Predicted effects of sequence changes in a nanobody against a DUF6514 family protein

The target was a DUF6514 family protein from Candidatus Pseudoruminococcus.

Target sequence: MKHYSITVTELYDDELKQLTIYGIEYSNGERKLVITDITEDYKRLKRLVDLCNELELEVSQLNDVVEDFLSE

Starting nanobody, with residues numbered sequentially along the chain: QVQLVESGGGSVQAGGSLRLSCAASGSTSSLNTMGWFRQAPGKEREGVAALGTGLGSTYYADSVKGRFTVSLDNAKNTVYLQMNSLKPEDTALYYCAADEYIHRNWYRPGRWKYWGQGTQVTVSA

Here is the predicted structure of the unmutated complex.
Amino acid sequence: MKHYSITVTELYDDELKQLTIYGIEYSNGERKLVITDITEDYKRLKRLVDLCNELELEVSQLNDVVEDFLSE
Amino acid sequence: QVQLVESGGGSVQAGGSLRLSCAASGSTSSLNTMGWFRQAPGKEREGVAALGTGLGSTYYADSVKGRFTVSLDNAKNTVYLQMNSLKPEDTALYYCAADEYIHRNWYRPGRWKYWGQGTQVTVSA
């Protein structure tokens, strides 16, 4: 069962035209949590999200996983 | 609709402490983050600290890390900012903010939906 998905935010930067930035949504039907503005790198984030679903990551660990992702 | 009310501002000598409070009312069940911004005269509003209410995650500006602590009382829907070792550079109008999503770019004021009216903090040498 897949609880994690990618979110998409379209921003307009004063210096740039359009910026697409991705985040993660968790949902199990009872609880929903969204972390936006993680990265512009879709493929790298998708690999993380696929792993989170394969390993059935507990949502309590999500913030630590995102911070580790960003420190690479 | 969410209303945010700040309190606890005032004047203090350098090295002193203050504790700010921000009480949220209205449709608060939709909130997943609360935080603090500040604006000194002639400067842009900057992020100070933020807390992801659903995960308990905390974020701090480098300039306040180790001196300021953000915390939450879920029962009262109230976020606090404990400010220790205050410096004249901390003088500013402090705003409470809240939003439905945790923004990893938490320090950008344009990402936040709800704002309080601000409380003044003045630190004298």

The structures and binding effects described here all came from structure-based computation, and none of them was measured.

The first step placed glutamate in place of Tyr101, in CDR3 of the nanobody. The swap was computed to be favorable, and the glutamate variant became the current lead. Tyr101 had packed against the target's Val34 and Thr36, and Glu101 kept both neighbors. Elsewhere, the binder's Asn32 gained packing against the target's Leu33. The large aromatic ring was probably not needed for the contacts at this position, although the contacts alone do not fully account for the gain.

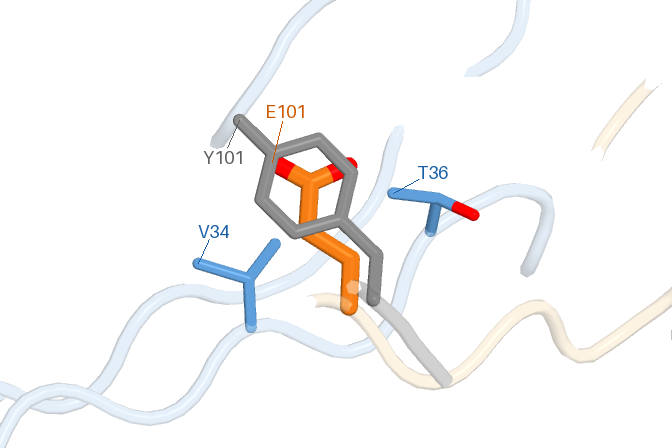
Close-up of glutamate in place of Tyr101, with the old side chain in gray, the new one in orange and the target's Val34 and Thr36 in blue. Here and below, any dashes link polar atoms that lie close in one sampled model; the text goes by what most predictions agree on, which may be fewer bonds.

The second step tested alanine in place of Ser57, in CDR2. This was a poorer predicted binder than the current lead, which therefore kept its serine. Ser57 had packed against the target's Asn63, and Ala57 still did. What the swap removed was the hydroxyl group, and a nonpolar methyl group is probably a less suitable partner for the polar side chain of Asn63. The listed contacts did not change, so this explanation remains tentative.

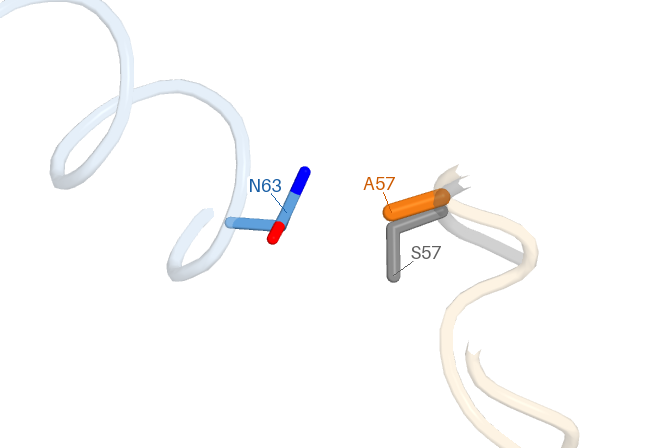
Close-up of alanine in place of Ser57, with the target's Asn63.

The third step combined two swaps, asparagine in place of Gly54 in CDR2 and arginine in place of Ile102 in CDR3. Together they were computed to be strongly unfavorable, and the current lead was retained. In the lead, the backbone of Gly54 hydrogen-bonded to the target's Arg31, while Ile102 packed against the target's Ile35 and formed backbone-to-backbone hydrogen bonds with Val34 and Thr36. With both swaps in place, neither residue could be positioned reliably by the model. A charged arginine probably suits the hydrophobic surroundings of Ile35 poorly, but the step did not show how much of the loss came from either swap.

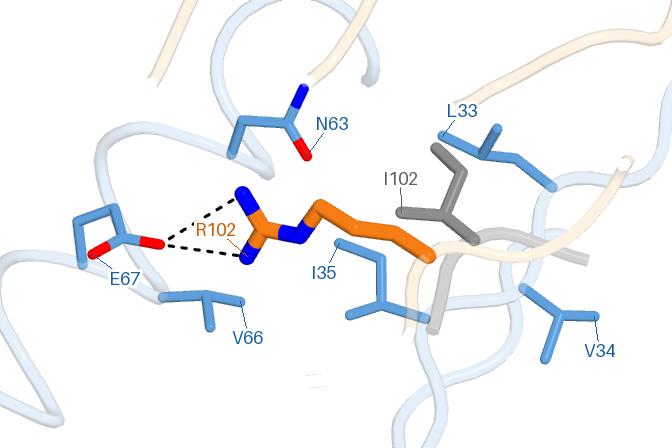
Close-up of arginine in place of Ile102, with the target's Leu33, Val34, Ile35, Asn63, Val66 and Glu67.

In the fourth step, tyrosine was introduced in place of Leu55, in CDR2. It was computed to be neither better nor worse to any clear degree, and the current lead kept its leucine. Leu55 had packed against the target's Leu33, Ile35, Val59 and Asn63, whereas Tyr55 packed against Val59 and Ser60. Around it, the binder's Ser57 gained a hydrogen bond to Asn63, and Tyr59 exchanged its hydrogen bond to Asn63 for one to Glu67. The backbone hydrogen bond from Gly54 to Arg31 was lost. Tyrosine is large and partly hydrophobic, which may be why the gains and losses roughly balanced.

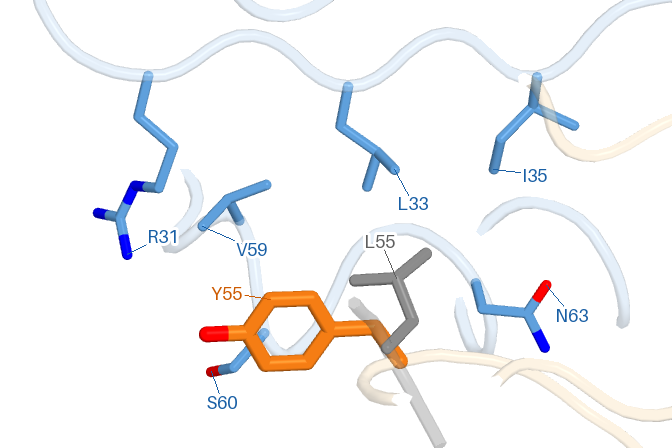
Close-up of tyrosine in place of Leu55, with the target's Arg31, Leu33, Ile35, Val59, Ser60 and Asn63.

The fifth step returned to CDR2 with aspartate in place of Gly54. The variant was a poorer predicted binder, so glycine stayed in the current lead. The backbone hydrogen bond from Gly54 to the target's Arg31 gave way to a salt bridge between Asp54 and the same arginine. Opposite charges do attract, yet other contacts were lost: Asn32 with Leu33, Leu55 with Asn63, and the packing of the binder's Arg104 against Asp37. Arg104 packed against the target's Ile38 instead. The new charge pair apparently did not compensate for these rearrangements.

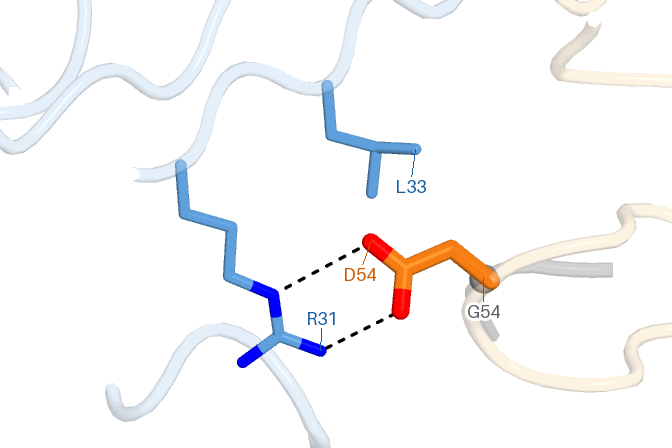
Close-up of aspartate in place of Gly54, with the target's Arg31 and Leu33.

The sixth step examined valine in place of Ile102. Although conservative, the swap was computed to be strongly unfavorable, and the current lead was unchanged. Ile102 had packed against the target's Ile35 and shared backbone-to-backbone hydrogen bonds with Val34 and Thr36, but Val102 was given no dependable position. Valine is hydrophobic like isoleucine but smaller, so it probably filled the space beside the target's hydrophobic residues less well.

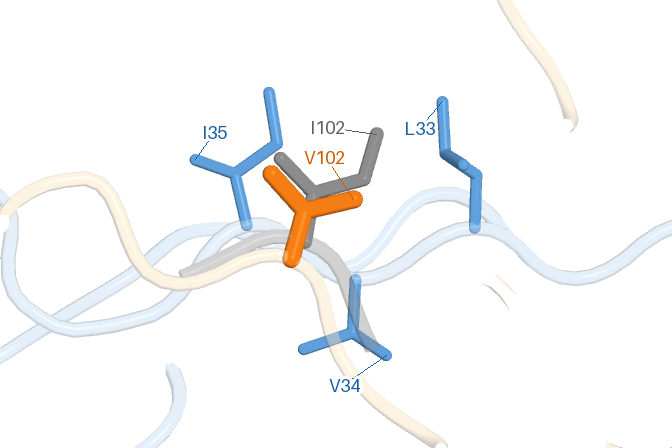
Close-up of valine in place of Ile102, with the target's Leu33, Val34 and Ile35.

The seventh step put proline in place of Ile102. It too was a far poorer predicted binder, and isoleucine remained in the current lead. The same packing against Ile35 and the same backbone hydrogen bonds to Val34 and Thr36 were at stake, and the model again found no trustworthy placement for the new residue. Proline has a restricted backbone with less capacity for hydrogen bonding, which probably made it a bad match for a position that relied on backbone pairing.

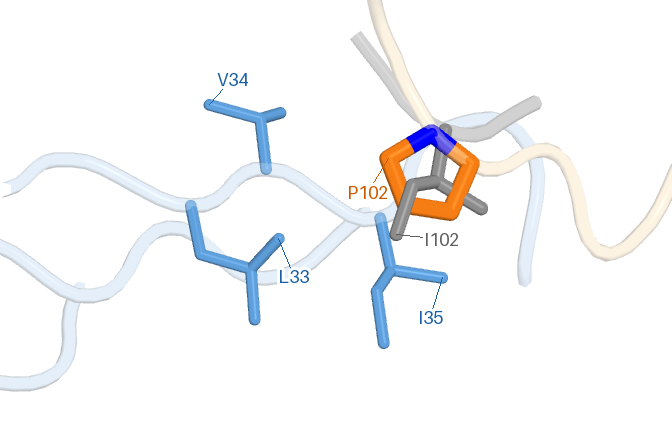
Close-up of proline in place of Ile102, with the target's Leu33, Val34 and Ile35.

In the eighth step, isoleucine stood in place of Arg104, in CDR3. The swap was computed to be unfavorable, and the current lead kept its arginine. Arg104 had formed a salt bridge with the target's Glu67, packed against Asp37 and Leu70, and shared a backbone-to-backbone hydrogen bond with Thr36. Ile104 preserved that backbone bond and packed against Ile35, Asp37, Ile38 and Leu70, but it could not form the salt bridge. The backbone hydrogen bond from Gly54 to Arg31 disappeared as well. Added hydrophobic packing probably did not make up for the lost charge pairing.

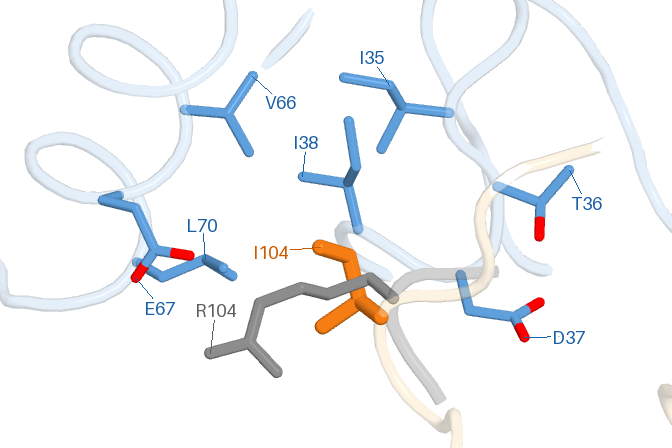
Close-up of isoleucine in place of Arg104, with the target's Ile35, Thr36, Asp37, Ile38, Val66, Glu67 and Leu70.

The ninth step introduced serine in place of Asn105, also in CDR3. This was a better predicted binder, and it became the current lead, carrying Glu101 and Ser105 together. Asn105 had only packed against the target's Asp37, whereas Ser105 packed there and also formed a hydrogen bond to it. Leu55 lost its packing against Asn63. The small hydroxyl-bearing side chain probably suited the acidic Asp37 better than asparagine did.

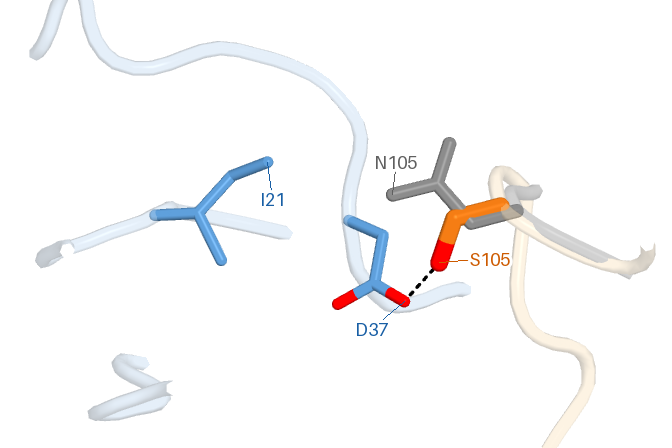
Close-up of serine in place of Asn105, with the target's Ile21 and Asp37.

The tenth step tried leucine in place of Ile102. The swap was computed to be strongly unfavorable, leaving the current lead as it was. Ile102 had packed against the target's Leu33 and Ile35 and paired through its backbone with Val34 and Thr36. Leu102 kept the packing against Ile35 and the backbone bonding to Thr36, but lost Leu33 and Val34. The hydrogen bond from the binder's Arg111 to Thr36 was also lost. Leucine and isoleucine are equally large and both hydrophobic, so the shape of the side chain probably mattered here as well as its size.

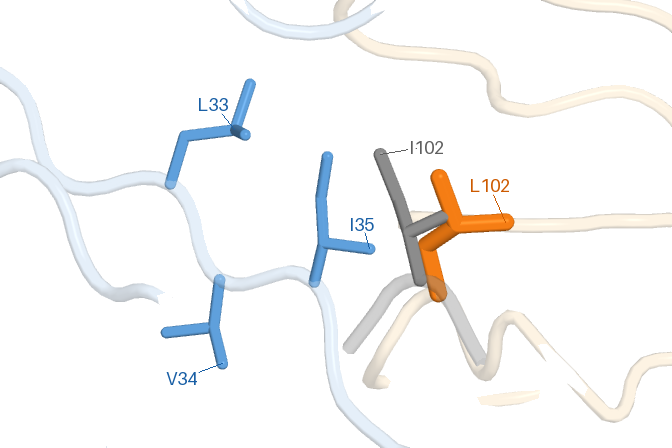
Close-up of leucine in place of Ile102, with the target's Leu33, Val34 and Ile35.

The eleventh step replaced a charged residue of CDR3, with leucine in place of Arg111. The result was a far poorer predicted binder, and arginine was kept. Arg111 had formed a salt bridge with the target's Asp37, hydrogen-bonded to Thr36 and packed against Leu11. Leu111 had no position that the model could support with confidence. An uncharged, nonpolar side chain cannot pair with Asp37, and this was probably a large part of the loss.

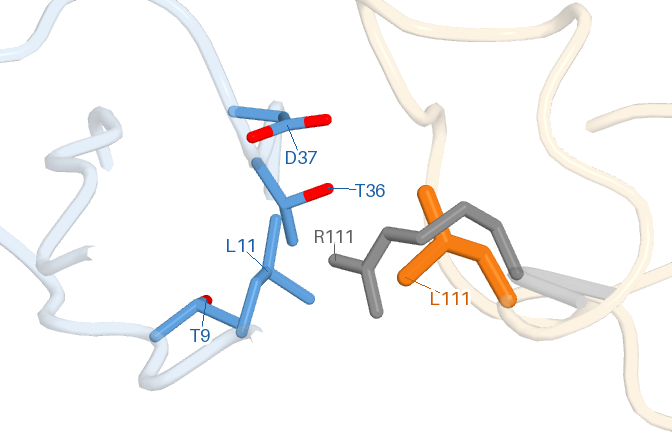
Close-up of leucine in place of Arg111, with the target's Thr9, Leu11, Thr36 and Asp37.

The twelfth step set arginine in place of Glu101. It was computed to be strongly unfavorable, and glutamate stayed in the current lead. The listed contacts offered no explanation: Arg101 packed against the target's Val34 and Thr36 just as Glu101 had, while Leu55 gained packing against Asn63 and Arg104 gained packing against Ile35. The reversal of charge may have been responsible, since the target carries Arg31 and Lys32 close by in sequence, but this is only an inference.

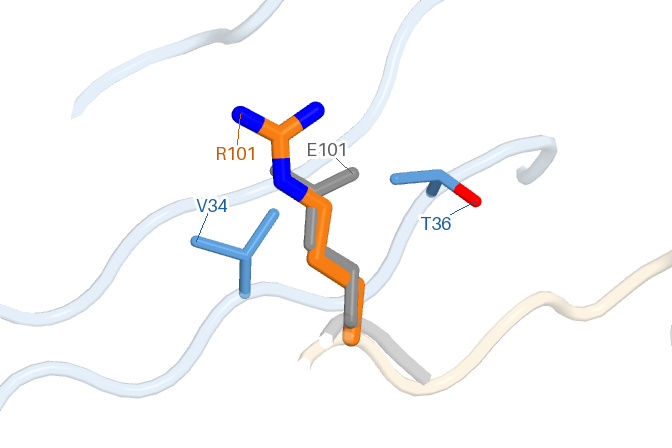
Close-up of arginine in place of Glu101, with the target's Val34 and Thr36.

The thirteenth step paired serine in place of Thr33, in CDR1, with asparagine in place of Glu101. The combination was a better predicted binder and became the current lead, which now carried Ser33, Asn101 and Ser105. Neither Thr33 nor Ser33 touched the target consistently. Asn101 kept the packing against Val34 but not against Thr36. Leu55 regained Asn63 and Arg104 gained Ile35, whereas Arg111 no longer packed against Leu11. The result suggested that a negative charge at position 101 was not essential, but the benefit could not be divided between the two swaps.

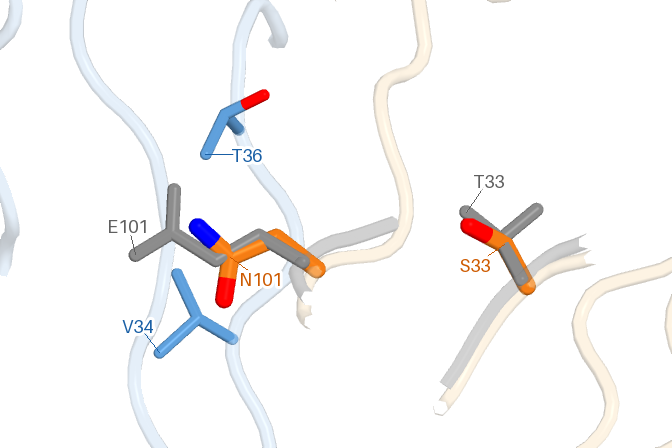
Close-up of asparagine in place of Glu101 and serine in place of Thr33, with the target's Val34 and Thr36.

The fourteenth step repeated leucine in place of Arg111, now in the new background. It was again computed to be strongly unfavorable, and the current lead kept Arg111. The salt bridge with Asp37 and the hydrogen bond to Thr36 were both lost, and Leu111 made only marginal contact with Asp37. Packing also disappeared between Leu55 and Asn63, His103 and Thr36, and Arg104 and Ile35. The loss of charge and polarity again offered the likeliest explanation.

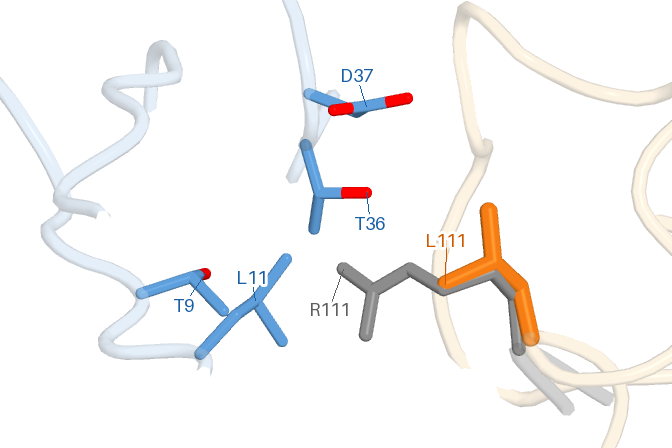
Close-up of leucine in place of Arg111 in the later background, with the target's Thr9, Leu11, Thr36 and Asp37.

In the fifteenth step, valine took the place of Met34, in CDR1. The variant was computed to be roughly equivalent to the current lead, which was retained. Neither side chain made lasting contact with the target, and the only listed difference was that Arg104 no longer packed against Ile35. The small effect was consistent with a position away from the interface.

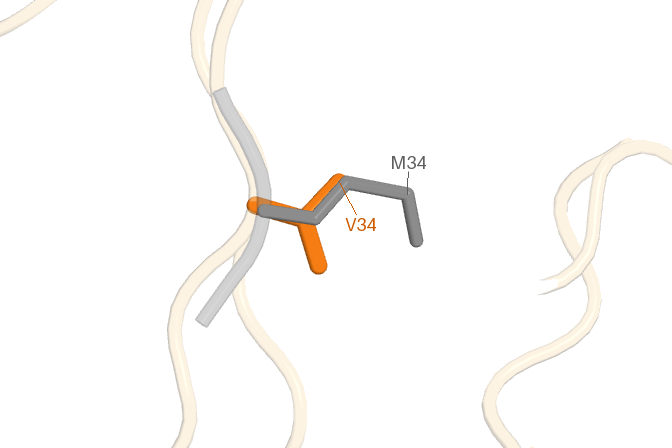
Close-up of valine in place of Met34, with no target residue near enough to be drawn.

The sixteenth step placed glutamine in place of Leu55. This was a poorer predicted binder, so the current lead kept leucine. Leu55 had packed against the target's Leu33, Ile35, Val59 and Asn63, while Gln55 packed only against Ser60 and Asn63. Ser57 exchanged packing against Asn63 for a hydrogen bond to it, and Tyr59 gained a hydrogen bond to Glu67, but the backbone bond from Gly54 to Arg31 was lost. A polar side chain probably suited this largely hydrophobic patch less well.

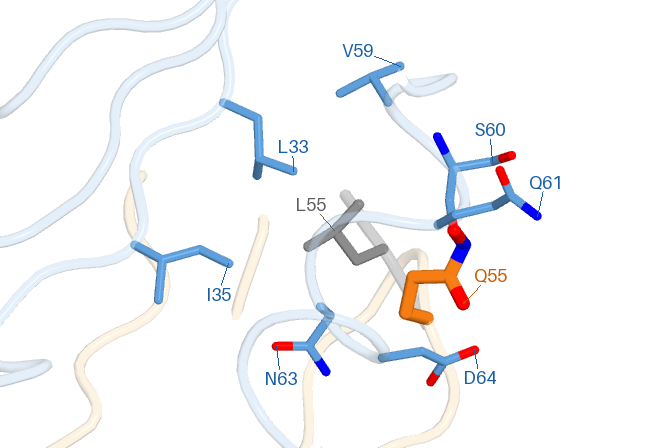
Close-up of glutamine in place of Leu55, with the target's Leu33, Ile35, Val59, Ser60, Gln61, Asn63 and Asp64.

The seventeenth step tested alanine in place of Leu55. It was computed to be strongly unfavorable, and the current lead again stood. Ala55 made only a slight contact with Asn63 and none with Leu33, Ile35 or Val59. The surrounding changes matched those seen with glutamine, including the new hydrogen bonds from Ser57 and Tyr59 and the loss of the one from Gly54. Alanine was probably too small to cover the hydrophobic patch.

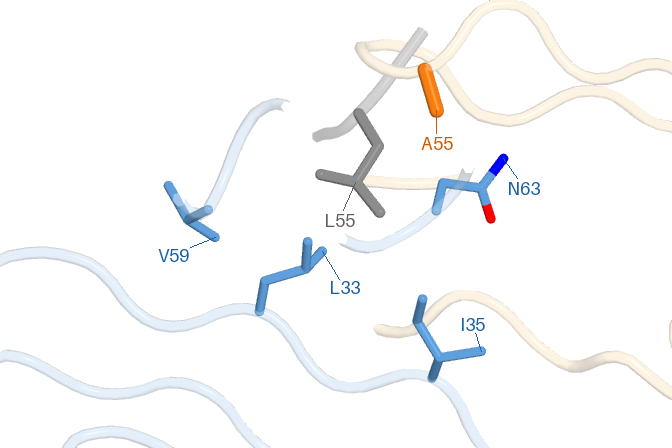
Close-up of alanine in place of Leu55, with the target's Leu33, Ile35, Val59 and Asn63.

The best design overall was therefore the one reached at the thirteenth step, with Ser33, Asn101 and Ser105 in place of the original Thr33, Tyr101 and Asn105. It was a far better predicted binder than the starting nanobody.

Final nanobody sequence: QVQLVESGGGSVQAGGSLRLSCAASGSTSSLNSMGWFRQAPGKEREGVAALGTGLGSTYYADSVKGRFTVSLDNAKNTVYLQMNSLKPEDTALYYCAADENIHRSWYRPGRWKYWGQGTQVTVSA

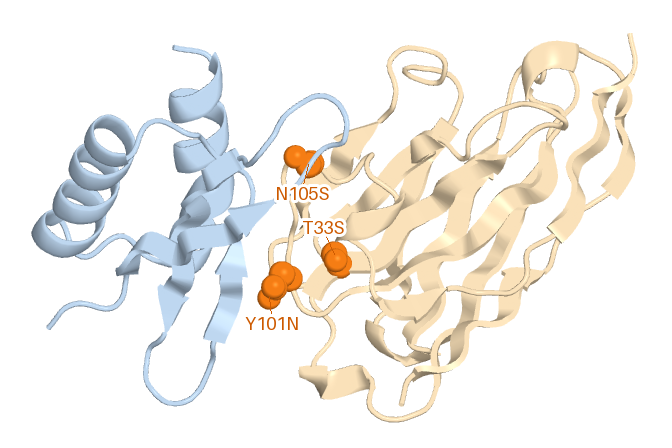
The whole final complex, with the target in pale blue, the binder in pale orange and the side chains that differ from the start shown as orange spheres.

Taken together, the predictions favored a binder that met this target mainly through CDR3, with support from CDR2. At position 102 they favored isoleucine, packed against the target's Leu33 and Ile35 and paired through its backbone with Val34 and Thr36; valine, leucine and proline were all strongly disfavored, and arginine did badly in a combined step. At position 111 they favored arginine, whose charge matched Asp37, and leucine failed in both backgrounds. Arginine was also preferred at position 104, where it could pair with Glu67, over isoleucine.

Position 55 called for a large side chain with hydrophobic character. Leucine and tyrosine were about equal, glutamine was worse and alanine much worse. Glycine was favored over aspartate at position 54, and serine over alanine at position 57. Serine was favored over asparagine at position 105, beside Asp37, although its hydrogen bond there did not persist in the final model. At position 101, glutamate was preferred to tyrosine, and arginine was best avoided. Asparagine also appeared suitable there, but it was tested only together with serine at position 33, so its own contribution remains uncertain.